Side-chain swaps in a nanobody against a DUF3301 protein

The surface covered by the nanobody consisted of a strand near the target's C-terminus, its neighbouring strands and one face of a helix. The target was a DUF3301 domain-containing protein from Gammaproteobacteria, possibly a single domain of it. All structures and binding effects were computed, not measured, and may be mistaken.

Target sequence: MSDLLWLATLGTGLWYWWDTVRTQEIAREAGKRACRQAEVQFLDDSVERKRQWFRRNSLGRIQLCRLYFFEFTSDGSQRYQGRVVMFGQSAREVELDAYRIPDEEP

Starting nanobody: QVQLVESGGGLVQAGDSLRLSCAASGRPIIFREMGWFRQAPGKERERVASINNFEDTTDYADSVKGRFTISRDNAKRTLYLQMNTLKPEDTAVYYCAAERADDSYYWGQGTQVTVSS

A model of the two together, with the target as the first chain:
Amino acid sequence: MSDLLWLATLGTGLWYWWDTVRTQEIAREAGKRACRQAEVQFLDDSVERKRQWFRRNSLGRIQLCRLYFFEFTSDGSQRYQGRVVMFGQSAREVELDAYRIPDEEP
Amino acid sequence: QVQLVESGGGLVQAGDSLRLSCAASGRPIIFREMGWFRQAPGKERERVASINNFEDTTDYADSVKGRFTISRDNAKRTLYLQMNTLKPEDTAVYYCAAERADDSYYWGQGTQVTVSS
Repeated sequence: MSDLLWLATLGTGLWYWWDTVRTQEIAREAGKRACRQAEVQFLDDSVERKRQWFRRNSLGRIQLCRLYFFEFTSDGSQRYQGRVVMFGQSAREVELDAYRIPDEEP
Repeated sequence: QVQLVESGGGLVQAGDSLRLSCAASGRPIIFREMGWFRQAPGKERERVASINNFEDTTDYADSVKGRFTISRDNAKRTLYLQMNTLKPEDTAVYYCAAERADDSYYWGQGTQVTVSS
């Protein structure tokens, strides 16, 4: 019994580690793509996980979800924050906080 | 918030081509999935084409495969629908849509496309 529990614990930990590494890379690439499309500079080539939670998708299955934050600049002088929403290993959206470009203010 | 504005609709003859545009304004949000929907009078709104912005994949309704092409222009922040070999049954109001993470949608106001025989 304890050997089975030990193996299950190791397997779960390895899966979580692999899933965490993969989703962080996917989130980093999504943030970089969003910055390229918005013609702003993605800073530090990294994302930082701020939240992790579970949700039930439309098929009734449980998904591990993560929210990542990153920083970018539009003019090289101020750092602004962006976020990547990940459901499982799928990036669902990337949002950039309002930044200084006069023609883009609502 | 994000606003979606469609343009490019109009009256054309069967067999002609038409290109619809959807310009996004407001906060720069990159959605995983954006697409075109259409609604003919008295019918349910249906998905015509969609694009996954993170995987660069596309999906089309069977009725439009081979005739319609969805694309985007990153520099202009604009989504396009190229409609070739138009048929009278393609007559509808075409809507641009973007799917939010919470399964809600941003919708445009729609542009009318009319195909006469």

Numbering runs sequentially along each chain, not by an antibody scheme. The binder's CDR1 lay along target residues R92 to L96, CDR2 reached the strand and the helix, and CDR3 met target R55, F87, R92 and E93. Each mutant was made from the best design so far, called the template.

Mutant 1. R27L+I30P altered CDR1, where R27 grazed target E95, D97 and A98, and I30 packed on target A34 and shared a backbone hydrogen bond with V94. Against the template, the mutant was predicted to bind more weakly. No reliable pose emerged. Proline lacks an amide hydrogen and may have disrupted the backbone pairing, although neither swap was tested alone.

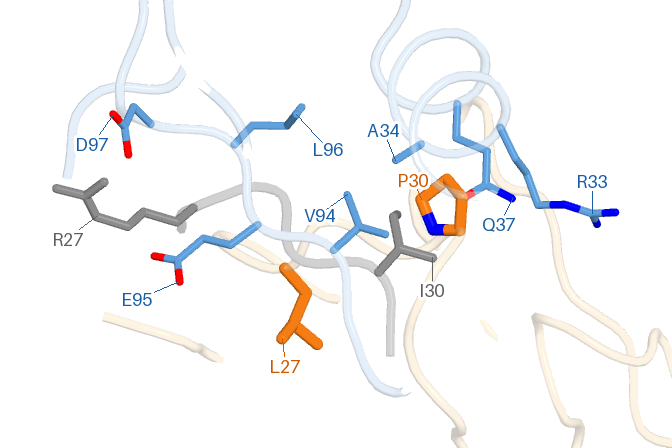
I30P and R27L overlaid on the template's pose near target A34, V94 and E95, with old side chains gray, new ones orange and target residues blue. Here and below, any dashes link polar atoms that lie close in one sampled model; some don't hold up in repeat predictions, and the text doesn't count them.

Mutant 2. I29Y+F54W enlarged two side chains: I29 in CDR1 rested on target E93 and E95, and F54 in CDR2 on target A91, E93 and V94. The sequence containing both swaps bound more loosely in the model. Its placement was uncertain, and either larger ring might have crowded the strand.

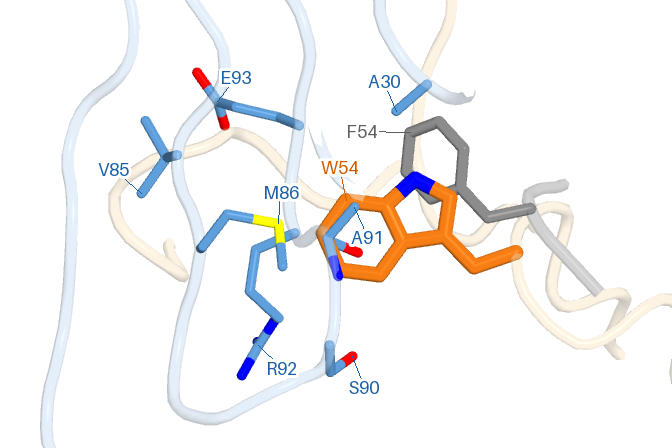
F54W overlaid on the template's pose near target A30, A91 and E93.

Mutant 3. R32P replaced a CDR1 arginine that packed on target R92 and paired with its backbone, despite their like charges. With proline swapped in, the nanobody ended up a weaker predicted binder. It found no dependable pose, perhaps because proline's rigid ring distorted the paired backbone.

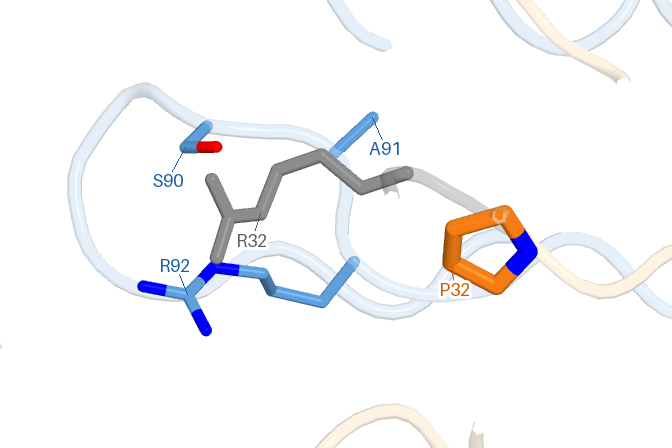
R32P beside target S90, A91 and R92.

Mutant 4. R32I removed the same positive charge next to target R92 while keeping an ordinary backbone. Compared with the template, this mutant was expected to bind more weakly. Again no pose was convincing. Proline's constraint was therefore probably not the whole explanation, and arginine's long, flexible chain may have mattered more than the repulsion.

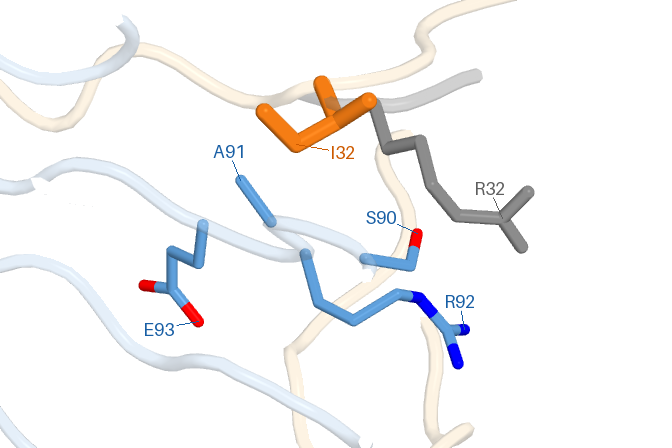
R32I beside target A91, R92 and E93.

Mutant 5. P28I+I29V changed adjacent CDR1 residues. P28 packed on target L96 and hydrogen-bonded to its backbone, while I29 lay on target E93 and E95. The sequence containing these swaps was predicted to bind far more tightly and became the template. I28 kept the L96 contacts and also reached target Y99, while V29 retained its predecessor's partners. Added hydrophobic packing and a backbone better suited to strand pairing were plausible causes, but the swaps were not separated.

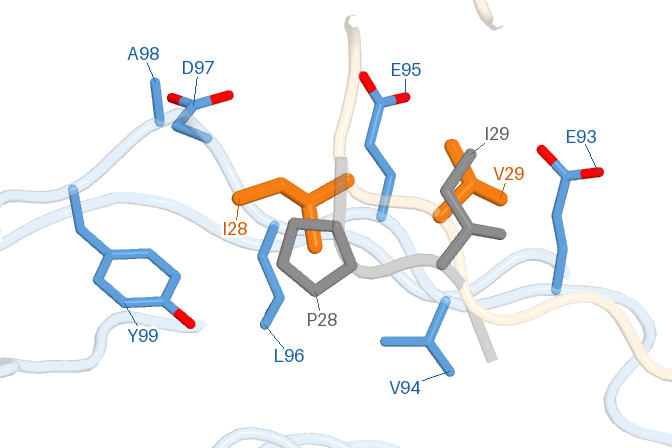
P28I and I29V along target E93, E95, L96 and Y99.

Mutant 6. R100F replaced a CDR3 arginine that only brushed target R92 and E93. The swap left a much weaker binder in the model. F100 made equally little contact, but binder A101 lost its packing on target F87 and E93 and its hydrogen bond to E93. A new salt bridge from binder D102 to target R55 did not compensate. The arginine may have helped position the loop.

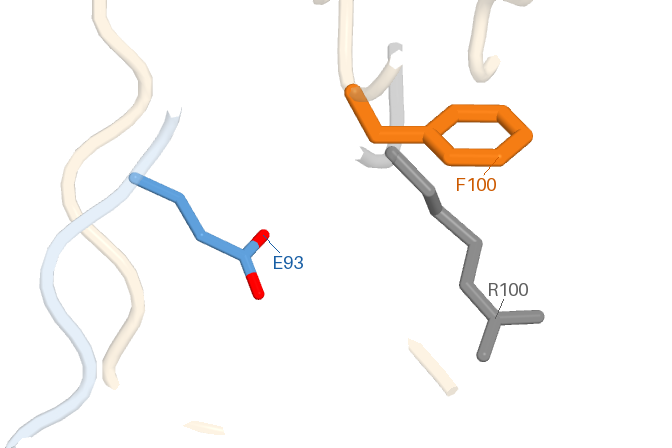
R100F near target E93.

Mutant 7. I28H put a polar ring where isoleucine packed on target L96 and Y99 and paired with the L96 backbone. Mutant and template were predicted to bind about equally, so I28 stayed. Histidine preserved all these contacts, while binder I30 gained packing on target L96 and binder A101 a backbone hydrogen bond to target R92. The site apparently accepted more than one shape that could reach Y99.

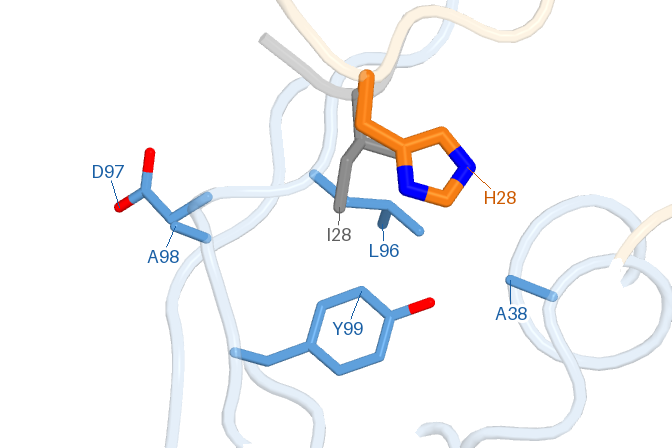
I28H beside target L96 and Y99.

Mutant 8. A101G removed the methyl group of a CDR3 residue that packed on target F87 and E93 and made a backbone hydrogen bond to E93. The glycine-containing sequence was computed to bind more loosely. G101 scarcely reached the target, and binder F54 lost a contact with target R92. Lost packing and a more flexible loop were the likely costs.

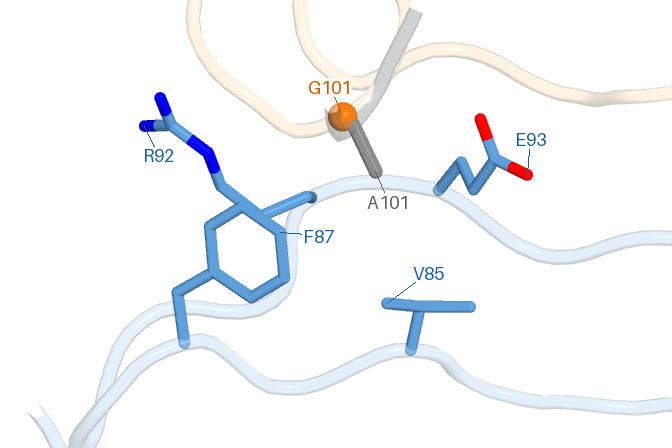
A101G near target V85, F87 and E93.

Mutant 9. R32Y+N52G changed the arginine paired with target R92 and a CDR2 asparagine that had no lasting target contact. With both swapped in, the nanobody became a far weaker predicted binder. Y32 kept the backbone bond and packing, and G52 remained out of contact. Binder I30 gained packing on target V94 and binder R100 a salt bridge to target E93, but binder F54 lost its contacts with target R92 and E93. Glycine may have loosened CDR2, though tyrosine could also have been responsible.

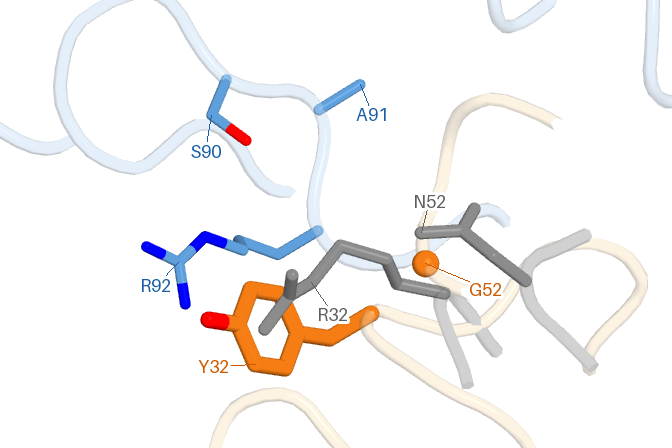
R32Y and N52G, with target S90, A91 and R92.

Mutant 10. I28T+R32P altered the CDR1 residues paired with target L96 and R92, the former also touching Y99. Set against the template, the mutant was predicted to bind far more weakly. It had no trustworthy pose. R32P had already been harmful alone, so little could be concluded about threonine.

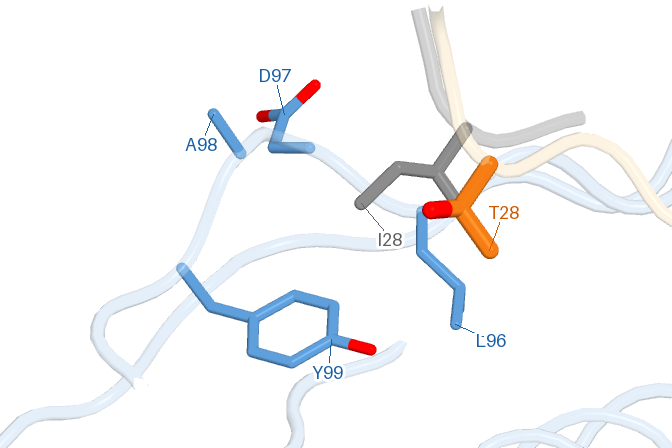
I28T near target L96 and Y99.

Mutant 11. R27D+V29P replaced R27, which in this template formed a salt bridge with target E95, and V29, which packed on target E93 and E95. The sequence containing this pair bound much more loosely in the model. Its position on the target was unresolved. Aspartate could have repelled the glutamates, and proline could have bent the paired segment.

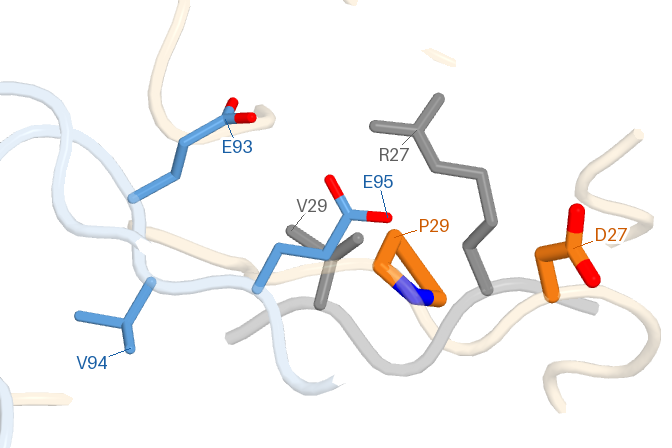
V29P and R27D overlaid on the template's pose near target E93, V94 and E95.

Mutant 12. V29I+R32I restored the original isoleucine over target E93 and E95 and replaced the arginine lying against target R92. These swaps produced a much weaker predicted binder. No reliable pose was found. The earlier loss with R32I alone made that swap the likelier cause.

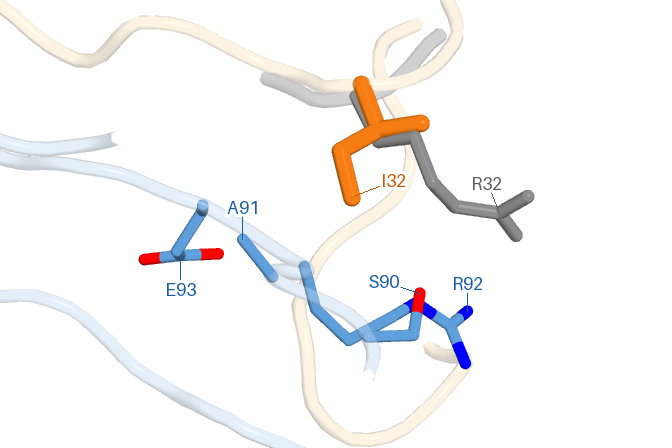
R32I near target S90, A91, R92 and E93.

Mutant 13. F54V+D103G shortened F54, which covered target A91 through V94, and removed the CDR3 aspartate that formed salt bridges with target R55 and R92. Relative to the template, the mutant was expected to bind far more weakly. It could not be placed with confidence. Losing an aromatic surface and a complementary charge probably hurt, in unknown proportions.

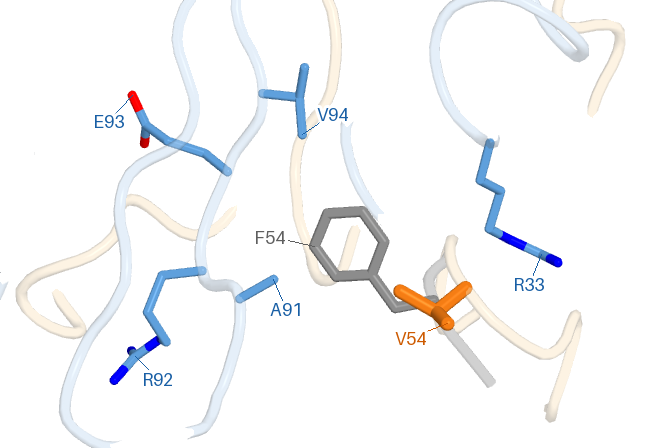
F54V overlaid on the template's pose near target R33, A91, E93 and V94.

Mutant 14. A101L enlarged the alanine that packed on target F87 and E93 and hydrogen-bonded to E93. The leucine-containing sequence was predicted to bind more tightly and became the template. L101 kept the packing and extended it to target V85. The E93 hydrogen bond was no longer seen, but binder R100 gained a backbone bond to target R92. The series glycine, alanine, leucine suggested that this hydrophobic patch rewarded fuller coverage.

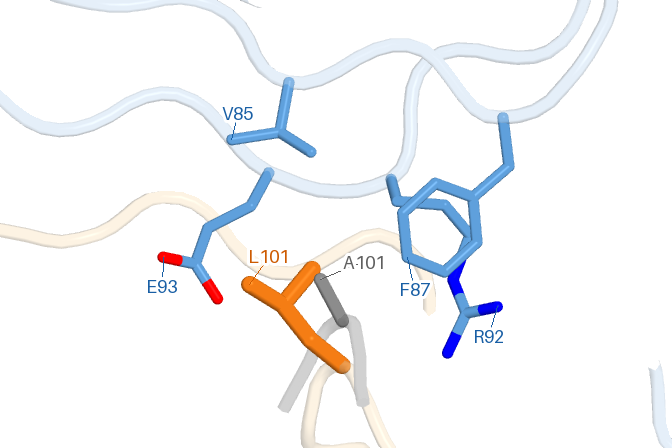
A101L beside target V85, F87 and E93.

Mutant 15. V29I+I30V exchanged two similar CDR1 side chains. V29 lay on target E93 and E95, while I30 touched target A34 and paired with the V94 backbone. With these swaps, the nanobody was modelled as binding much like the template, which was retained. Both new residues kept the same contacts, suggesting that either branched side chain would serve. This also pointed indirectly to P28I as the main contributor in mutant 5.

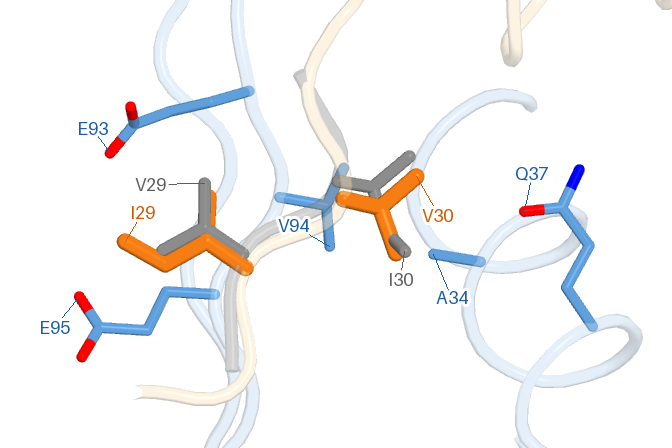
I30V and V29I near target A34, E93, V94 and E95.

Mutant 16. F31R put a charge in place of a CDR1 phenylalanine that only skimmed target R92 and E93. Compared with the template, the mutant was predicted to bind far more weakly. The nanobody adopted a different pose, with R31 packing on target L96 and hydrogen-bonding to Y99. The phenylalanine may have supported the loop's shape, since its sparse target contacts did not explain the loss.

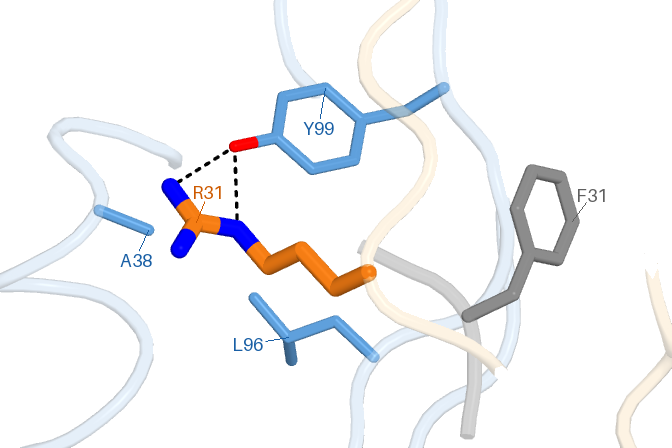
F31R, with the template overlaid on the mutant's pose, near target A38, L96 and Y99.

The best design was mutant 14, carrying P28I+I29V+A101L. It was predicted to bind far more tightly than the starting nanobody, although its modelled interface was only moderately certain.

Final nanobody: QVQLVESGGGLVQAGDSLRLSCAASGRIVIFREMGWFRQAPGKERERVASINNFEDTTDYADSVKGRFTISRDNAKRTLYLQMNTLKPEDTAVYYCAAERLDDSYYWGQGTQVTVSS

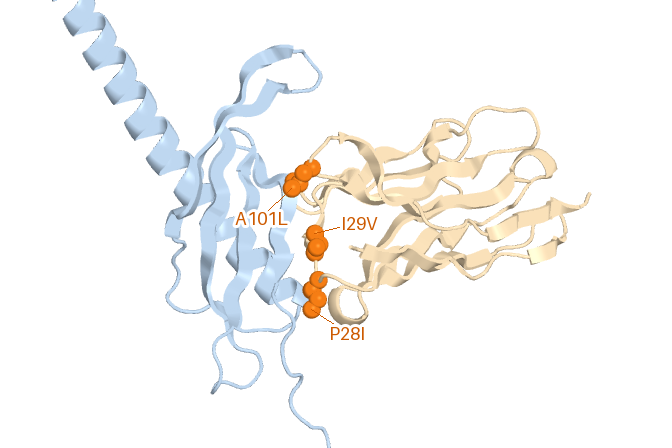
The final complex, with the target pale blue, the binder pale orange and the side chains that differ from the start as orange spheres.

Overall, the predictions favored a CDR1 whose backbone paired with target L96, V94 and R92 through binder positions 28, 30 and 32. They favored isoleucine or histidine at 28 to reach target Y99, valine or isoleucine at 29 and 30, and leucine at 101 to cover target V85 and F87. The best design also kept binder F54 across the strand and target A30, and complementary charges around it: binder R27 facing target E93 and E95, D56 facing R33, E99 facing R92, and D103 facing R55 and R92. These were not tested individually.

The predictions disfavored proline within the paired segment, glycine at binder position 101, and the combinations that enlarged or shrank F54. They also favored keeping binder R32 despite its like-charged neighbour, and binder F31 and R100 despite their modest target contacts.